# A nanobody against the strands and loops of a viral tail protein

A tyrosine marked the site, at the end of a strand just before the chain turned into a short, largely nonpolar loop. It belonged to a tail protein from a viral metagenome, the target of a 117-residue nanobody. Every structure and every effect on binding described here was computed, and none was measured.

Target sequence, possibly one domain of the protein: MATYQIGETVICSITVKDSDGALQNAATSMNVAISRYFPAASIIVAGTTAMTGGGSAGAYSYDFASAGNIAGKYRITYTAVDGTRTTIQDDEFELD

Starting nanobody: QVQLAESGGGLVQPGGSLRLSCSASGGDFRILDMGWYRQAPGKQRELVASISDFRSGSTNYADSVKGRFTISRDNVEKRVYLEMNNLKPEDTAVYYCNALDLIGEYWGQGTQVTVSS

Computed backbone of the complex, before any changes:
Amino acid sequence: MATYQIGETVICSITVKDSDGALQNAATSMNVAISRYFPAASIIVAGTTAMTGGGSAGAYSYDFASAGNIAGKYRITYTAVDGTRTTIQDDEFELD
Amino acid sequence: QVQLAESGGGLVQPGGSLRLSCSASGGDFRILDMGWYRQAPGKQRELVASISDFRSGSTNYADSVKGRFTISRDNVEKRVYLEMNNLKPEDTAVYYCNALDLIGEYWGQGTQVTVSS
Repeated sequence: MATYQIGETVICSITVKDSDGALQNAATSMNVAISRYFPAASIIVAGTTAMTGGGSAGAYSYDFASAGNIAGKYRITYTAVDGTRTTIQDDEFELD
Repeated sequence: QVQLAESGGGLVQPGGSLRLSCSASGGDFRILDMGWYRQAPGKQRELVASISDFRSGSTNYADSVKGRFTISRDNVEKRVYLEMNNLKPEDTAVYYCNALDLIGEYWGQGTQVTVSS
């Protein structure tokens, strides 16, 4: 779990791959959510937030400006939709 | 929309045990991050324990309950549990179930836990 100081930009990035492991863009949508689960639960970035495609197939990012948030433990949730398939993946970070 | 209902609170002697249960209905239980919070009279609500969604299952505990309390989830029955052992008078509070999905924050009504000799 990575630790950042409050005020840093947390770069949330992910690559999307097909069933063979080749990089492939999400055909329908690629969204990110960020929530704090410790010390108290809060939605920080709503899961309807679209990620930016990095120009390369399958590469997506979202810059999270952490200023104004409290110290704690945070979860990033990535949601890729490709036609009828939905893939959900998590990451975590800590703010100090 | 997710609806949460707590049960299992009550009166117990110091050193005793209780198991709290939280049922979730509506929404997709698998993607919920869930937790237990408590609020004693005159104090702010504080996290007791949290458990991440089905993918990770990661748990966190407040320092004051580590080693005594265990959070768990049952994805089939759509329930989260808090197993409380070696209870102390300072654990007396209303305990609230909490859930986050990707866009919403949900709370139960609370269940009273009283630890008294």

Both chains were numbered sequentially, without an antibody numbering scheme. At each step a script mutated the parent, meaning the best design up to that point. The starting nanobody could not be placed on the target with confidence.

## The binding loops and the target's charged strands

In the first step, binding under R55K, in the nanobody's CDR2, was predicted to improve. A credible pose emerged, with K55 forming a salt bridge to target E92. A positive side chain suited that acidic partner, but arginine was also positive, so the contact did not explain the preference for lysine. The variant became the parent.

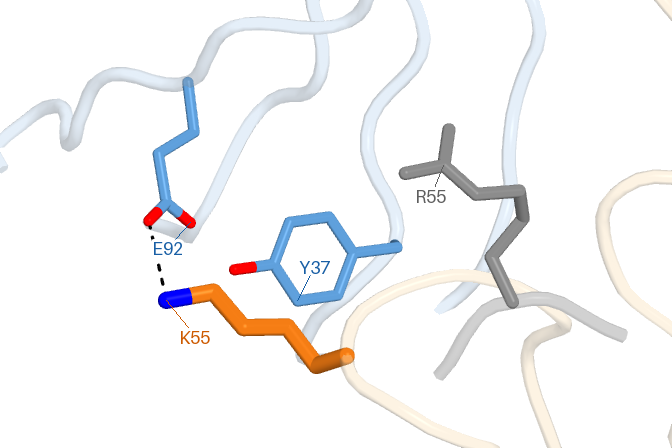
R55K near target Y37 and E92, with the old binder laid onto the new pose, the old side chain gray, the new one orange and target residues blue. The close-ups each come from a single predicted structure, whose polar contacts are dashed; the text counts only contacts that most of the models share.

L32N in CDR1 and I103V in CDR3 together were predicted to improve binding. N32 lay against target R75 as leucine had, and the smaller V103 still rested on target G47. Binder D33 lost its salt bridge to R75, while binder R30 came close to that like charge. These shifts gave no evident reason for the gain, and both mutations were carried forward.

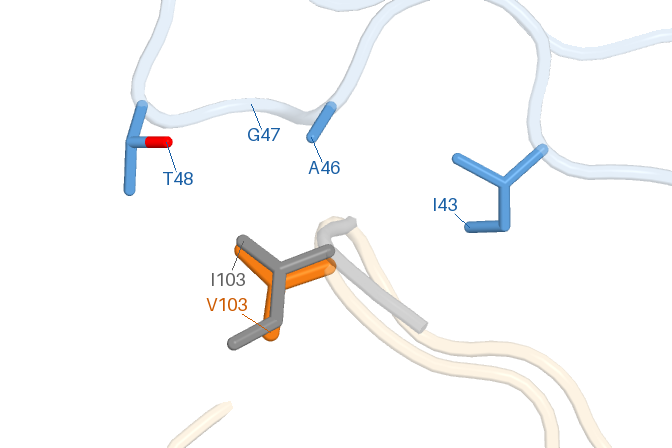
I103V with target I43, A46, G47 and T48.

Once F54Y in CDR2 and L102P in CDR3 were made, the nanobody was expected to grip far more loosely than the parent. No reliable pose remained. F54 had nestled against target Y37, R75, D90 and E92, while L102 had touched target T77 and shared a backbone hydrogen bond with G47. Proline, rigid and without an amide hydrogen, may have disrupted that pairing, although the tyrosine could also have contributed.

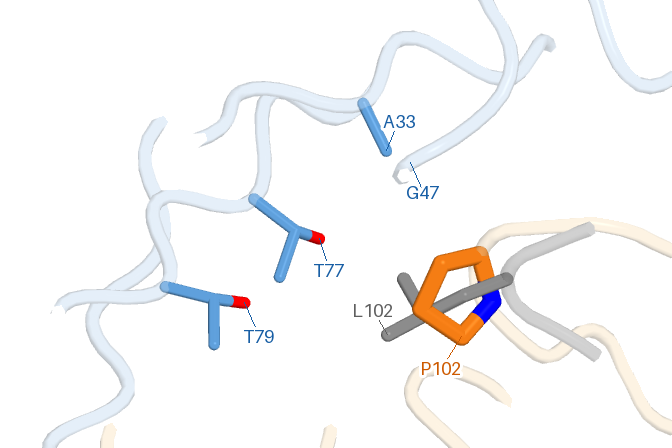
L102P with target A33, G47, T77 and T79.

The combined D101I and L102A change in CDR3 hurt predicted binding severely. D101 had only grazed target I43, and I101 found no lasting partner. The pose shifted, with A102 giving up G47 and T77 for a backbone hydrogen bond to target T79 and contact with I88. Binder N32 and D33 gained hydrogen bonds, but these apparently could not compensate for the lost CDR3 pairing or for binder N60 leaving target F38.

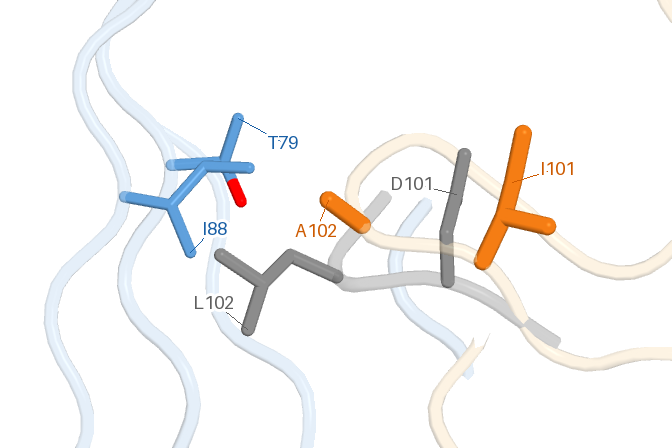
L102A and D101I with target T79 and I88, the old binder laid onto the new pose.

## Around target Y37 and R75

The variant with D33V in CDR1 and F54Y was predicted to bind far worse. Binder residue 33 moved from target A41 to Y37, while Y54 left that ring and added contact with target D91. Binder K55 lost its salt bridge to E92, and N60 its hydrogen bond to the backbone of target P39. Despite new framework contacts, either the added hydroxyl or the missing carboxylate seemed to have unsettled CDR2.

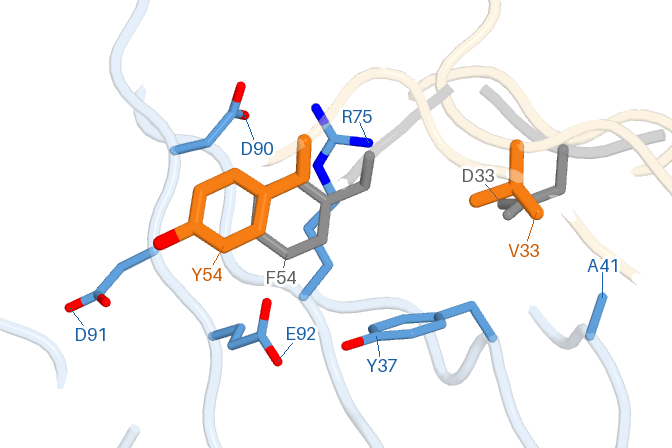
F54Y and D33V with target Y37, A41, R75, D90, D91 and E92.

Binding under F54K alone was predicted to be impaired. The lysine formed a salt bridge with target D90 but gave up the phenyl ring's contacts with Y37, R75 and E92. Binder D33 also regained its bridge to R75. Broad coverage by a flat ring thus appeared to be worth more here than added charge pairing.

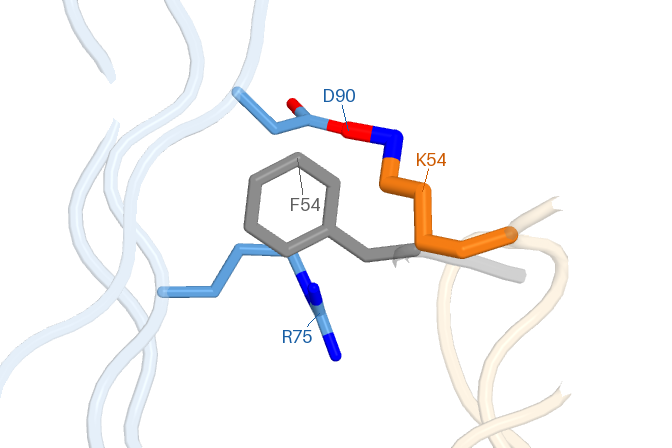
F54K with target R75 and D90, the old binder laid onto the new pose.

S52L and K55N, both in CDR2, impaired computed binding. L52 touched target Y37 as serine had, but the shorter, uncharged N55 made no persistent contact. Binder F54 also came away from Y37, and N60 lost its hydrogen bond to P39. Crowding by leucine and the loss of contact with E92 were both plausible causes.

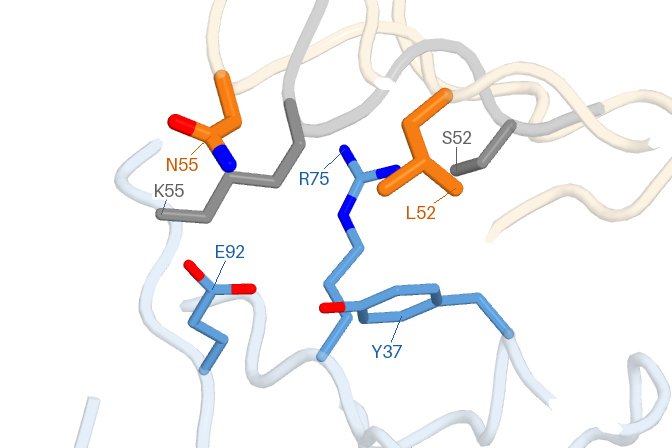
S52L and K55N with target Y37, R75 and E92.

With D33E and the CDR3 mutation V103A in place, a much looser grip than the parent's was predicted. The longer E33 exchanged target A41 for Y37 and formed a salt bridge with R75, while A103 no longer reached G47. Losing these small nonpolar contacts may have outweighed the new bridge, but the two effects could not be separated.

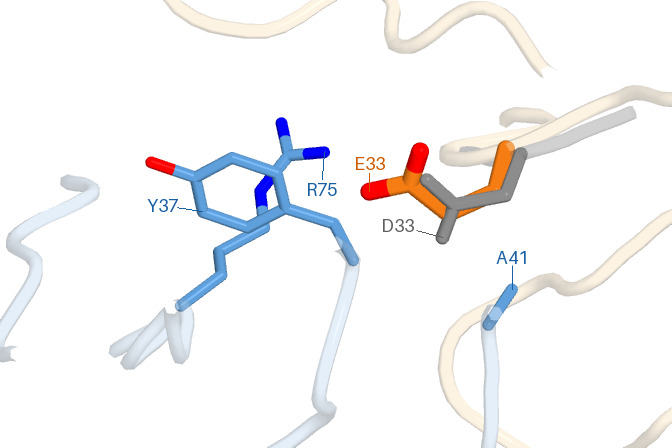
D33E with target Y37, A41 and R75.

The joint F54W and L102F change hurt predicted binding. W54 kept the partners of phenylalanine and added a hydrogen bond to target E92, and F102 retained both G47 and T77. The only contact lost was the packing of binder K55 against E92. The larger side chains may have fitted less comfortably, though the contacts explained little.

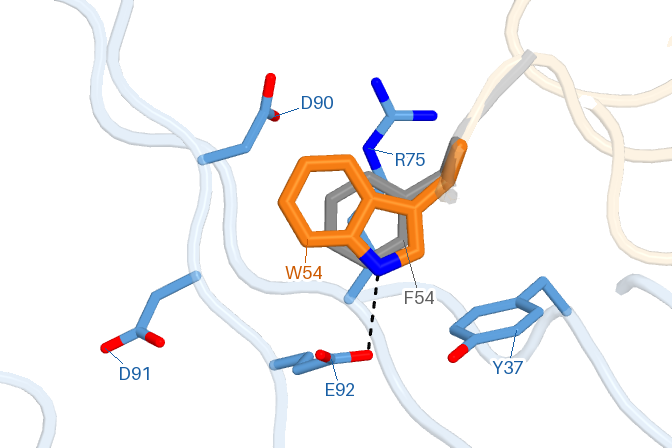
F54W with target Y37, R75, D90, D91 and E92.

## CDR3 and its flanking contacts along target A41 to G47

The variant carrying R30I in CDR1 and L100E in CDR3 was expected to bind far worse, and it had no dependable pose. R30 had formed a salt bridge with target D90, albeit close to the positive R75, and L100 had covered target A41, S42 and I43. A carboxylate on that largely nonpolar patch would be costly to strip of water, although removal of the bridge might also have mattered.

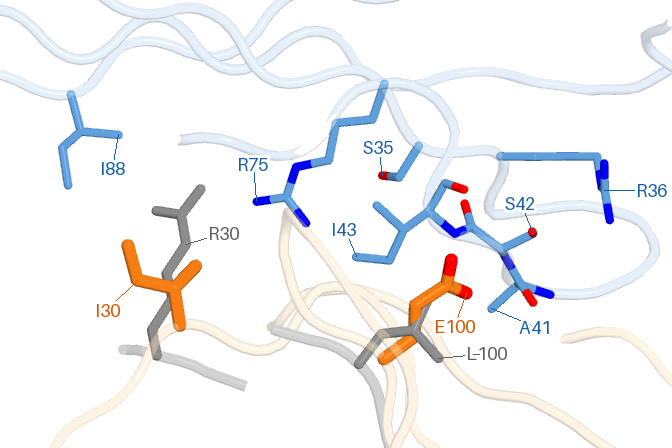
R30I and L100E laid onto the parent's pose, with target S35, R36, A41, S42, I43, R75 and I88.

Binding under L102F and E105H, both in CDR3, was predicted to be greatly impaired. The nanobody could no longer be positioned with confidence. E105 had hydrogen-bonded to target S42 and to the backbone of I43, an arrangement histidine might not reproduce. Because F102 had kept its contacts in the preceding F54W variant, suspicion fell mainly on position 105.

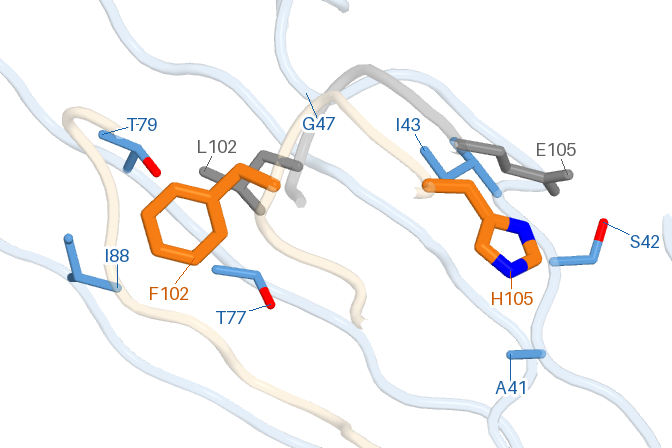
L102F and E105H with target A41, S42, I43, G47, T77, T79 and I88.

K55L, paired with G104R in CDR3, made little difference to modelled binding. L55 lay against target E92 without a salt bridge, and R104 merely brushed I43, as glycine had. At target R75, binder D33 replaced D53 as the salt-bridge partner, and S52 added a hydrogen bond. The charge at position 55 therefore seemed dispensable in this combination. The parent was retained.

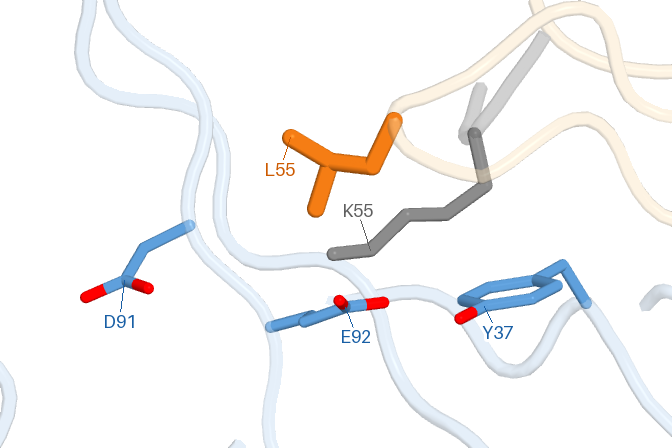
K55L with target Y37, D91 and E92.

Once K55L was combined with D101K, the nanobody was expected to hold the target far more loosely than the parent did. No convincing pose was found. Since K55L had just been tolerated with another partner, the charge reversal at 101 was the likelier cause. D101 scarcely met target I43, so any role it had was probably indirect, perhaps in shaping CDR3.

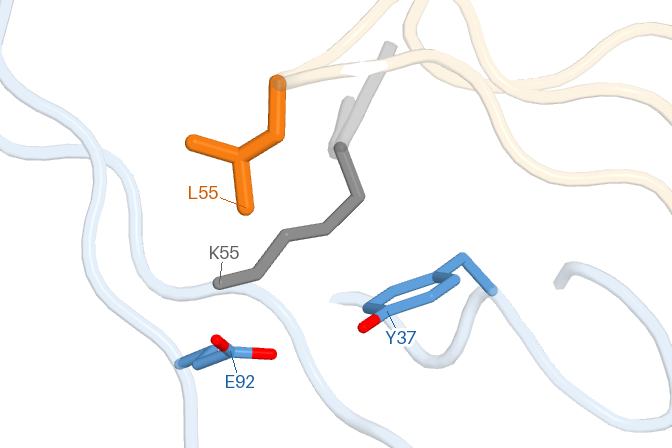
K55L laid onto the parent's pose, with target Y37 and E92.

The change to S58V in CDR2 and L100V in CDR3 helped predicted binding. V58 stayed against target Y37, and V100 still covered A41, S42 and I43. Binder S50 gained a hydrogen bond to the backbone of P39 and L102 reached target A33, while R30 lost its bridge to D90 and N32 left R75. The compact, nonpolar valines may have allowed closer seating, though neither could be credited alone. This variant became the parent.

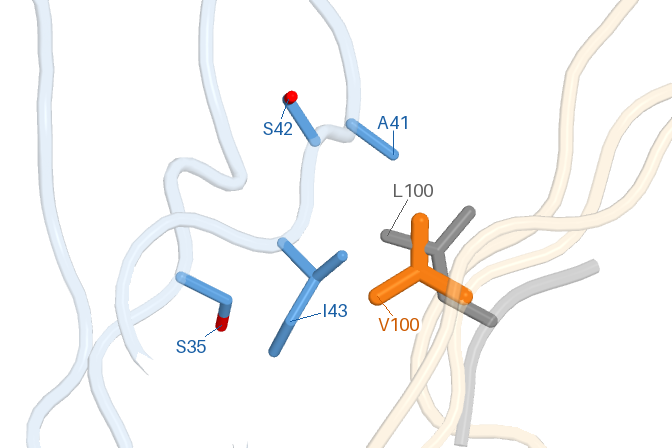
L100V with target S35, A41, S42 and I43.

The D33E and L102K variant was computed to bind far worse. E33 bridged to target R75, this time keeping A41. K102 preserved the backbone bond with G47 and added a hydrogen bond to T79, but lost leucine's packing on target A33 and T77. Backbone pairing alone was apparently insufficient, although glutamate at 33, now present in two poor variants, might have shared the blame.

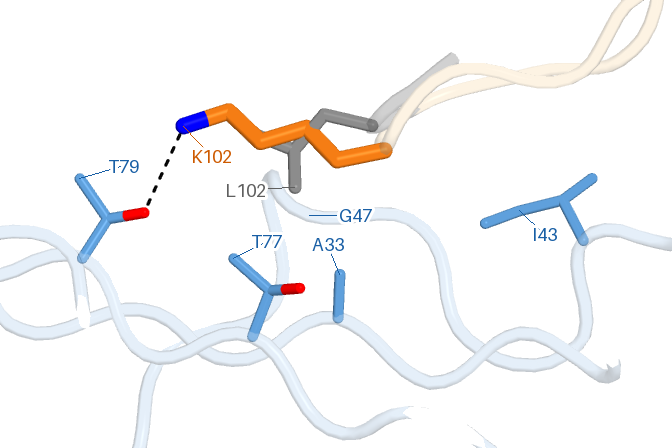
L102K with target A33, I43, G47, T77 and T79.

Under F54W and E105I, predicted binding was severely impaired. I105 rested on target S42 and I43, but its hydrocarbon side chain could not supply the hydrogen bonds of glutamate. W54 left target Y37, as did binder S52, and S50 lost its bond to P39. Both CDR2 and CDR3 lost contacts, so either mutation could have been responsible.

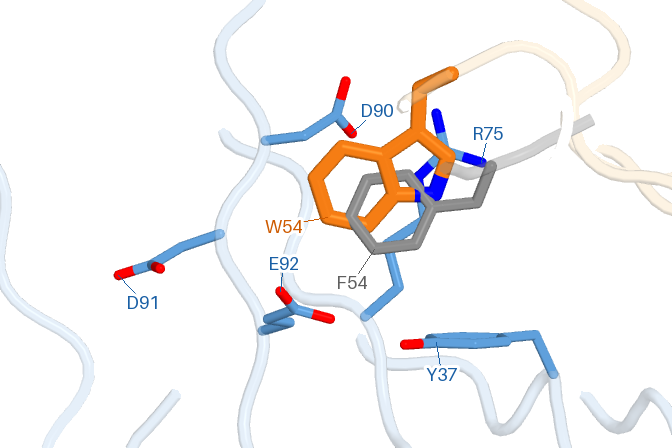
F54W with target Y37, R75, D90, D91 and E92.

G104L on its own was predicted to impair binding greatly. Leucine had as little contact with target I43 as glycine, while neighbouring V103 lost its hold on G47. The loop may have depended on glycine's flexibility, but arginine had been tolerated here alongside K55L in an earlier parent. Bulk alone was therefore no explanation, and the cost may have been specific to leucine or to this parent.

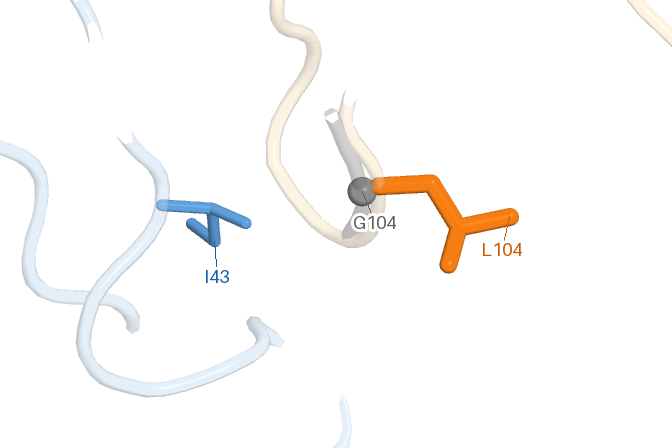
G104L with target I43.

## What the target asked of a binder

The best design came from the S58V and L100V step and also carried R55K, L32N and I103V. It was predicted to bind far better than the starting nanobody, with moderate confidence in its modelled interface.

Final nanobody: QVQLAESGGGLVQPGGSLRLSCSASGGDFRINDMGWYRQAPGKQRELVASISDFKSGVTNYADSVKGRFTISRDNVEKRVYLEMNNLKPEDTAVYYCNAVDLVGEYWGQGTQVTVSS

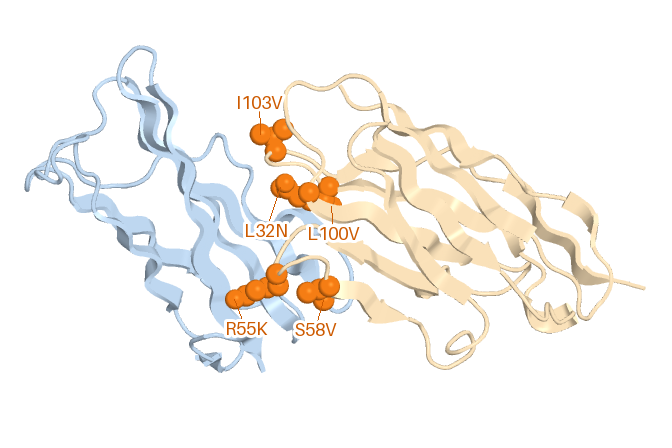
The whole final complex, with the target pale blue, the binder pale orange and side chains that differ from the start shown as orange spheres.

In CDR2, the predictions favored phenylalanine at 54, spread across target Y37, R75, D90 and E92, with the small S52 and V58 also against Y37. Binder D53 paired with R75 and K55 with E92, although leucine could serve at 55 in one combination. Binder S50 and framework N60 hydrogen-bonded to the backbone of target P39, while framework L47 and the D33 of CDR1 rested on A40 and A41, respectively.

In CDR3, they favored modest aliphatic side chains: valine at 100 over target A41 to I43, leucine at 102 against A33 and T77 with its backbone bonded to G47, and valine at 103 on G47. Position 105 was best served by glutamate, accepting hydrogen bonds from target S42 and I43. D101 and G104 appeared worth keeping despite their faint contacts.

The clearest mutations to avoid were F54K and G104L, each tested alone. Evidence from paired mutations also argued against larger rings at 54, charged side chains at 100 or 102, proline at 102, and replacement of D33, D101 or E105. Overall, the predictions favored preserving close packing and the hydrogen bonds to the target's backbone over acquiring further salt bridges.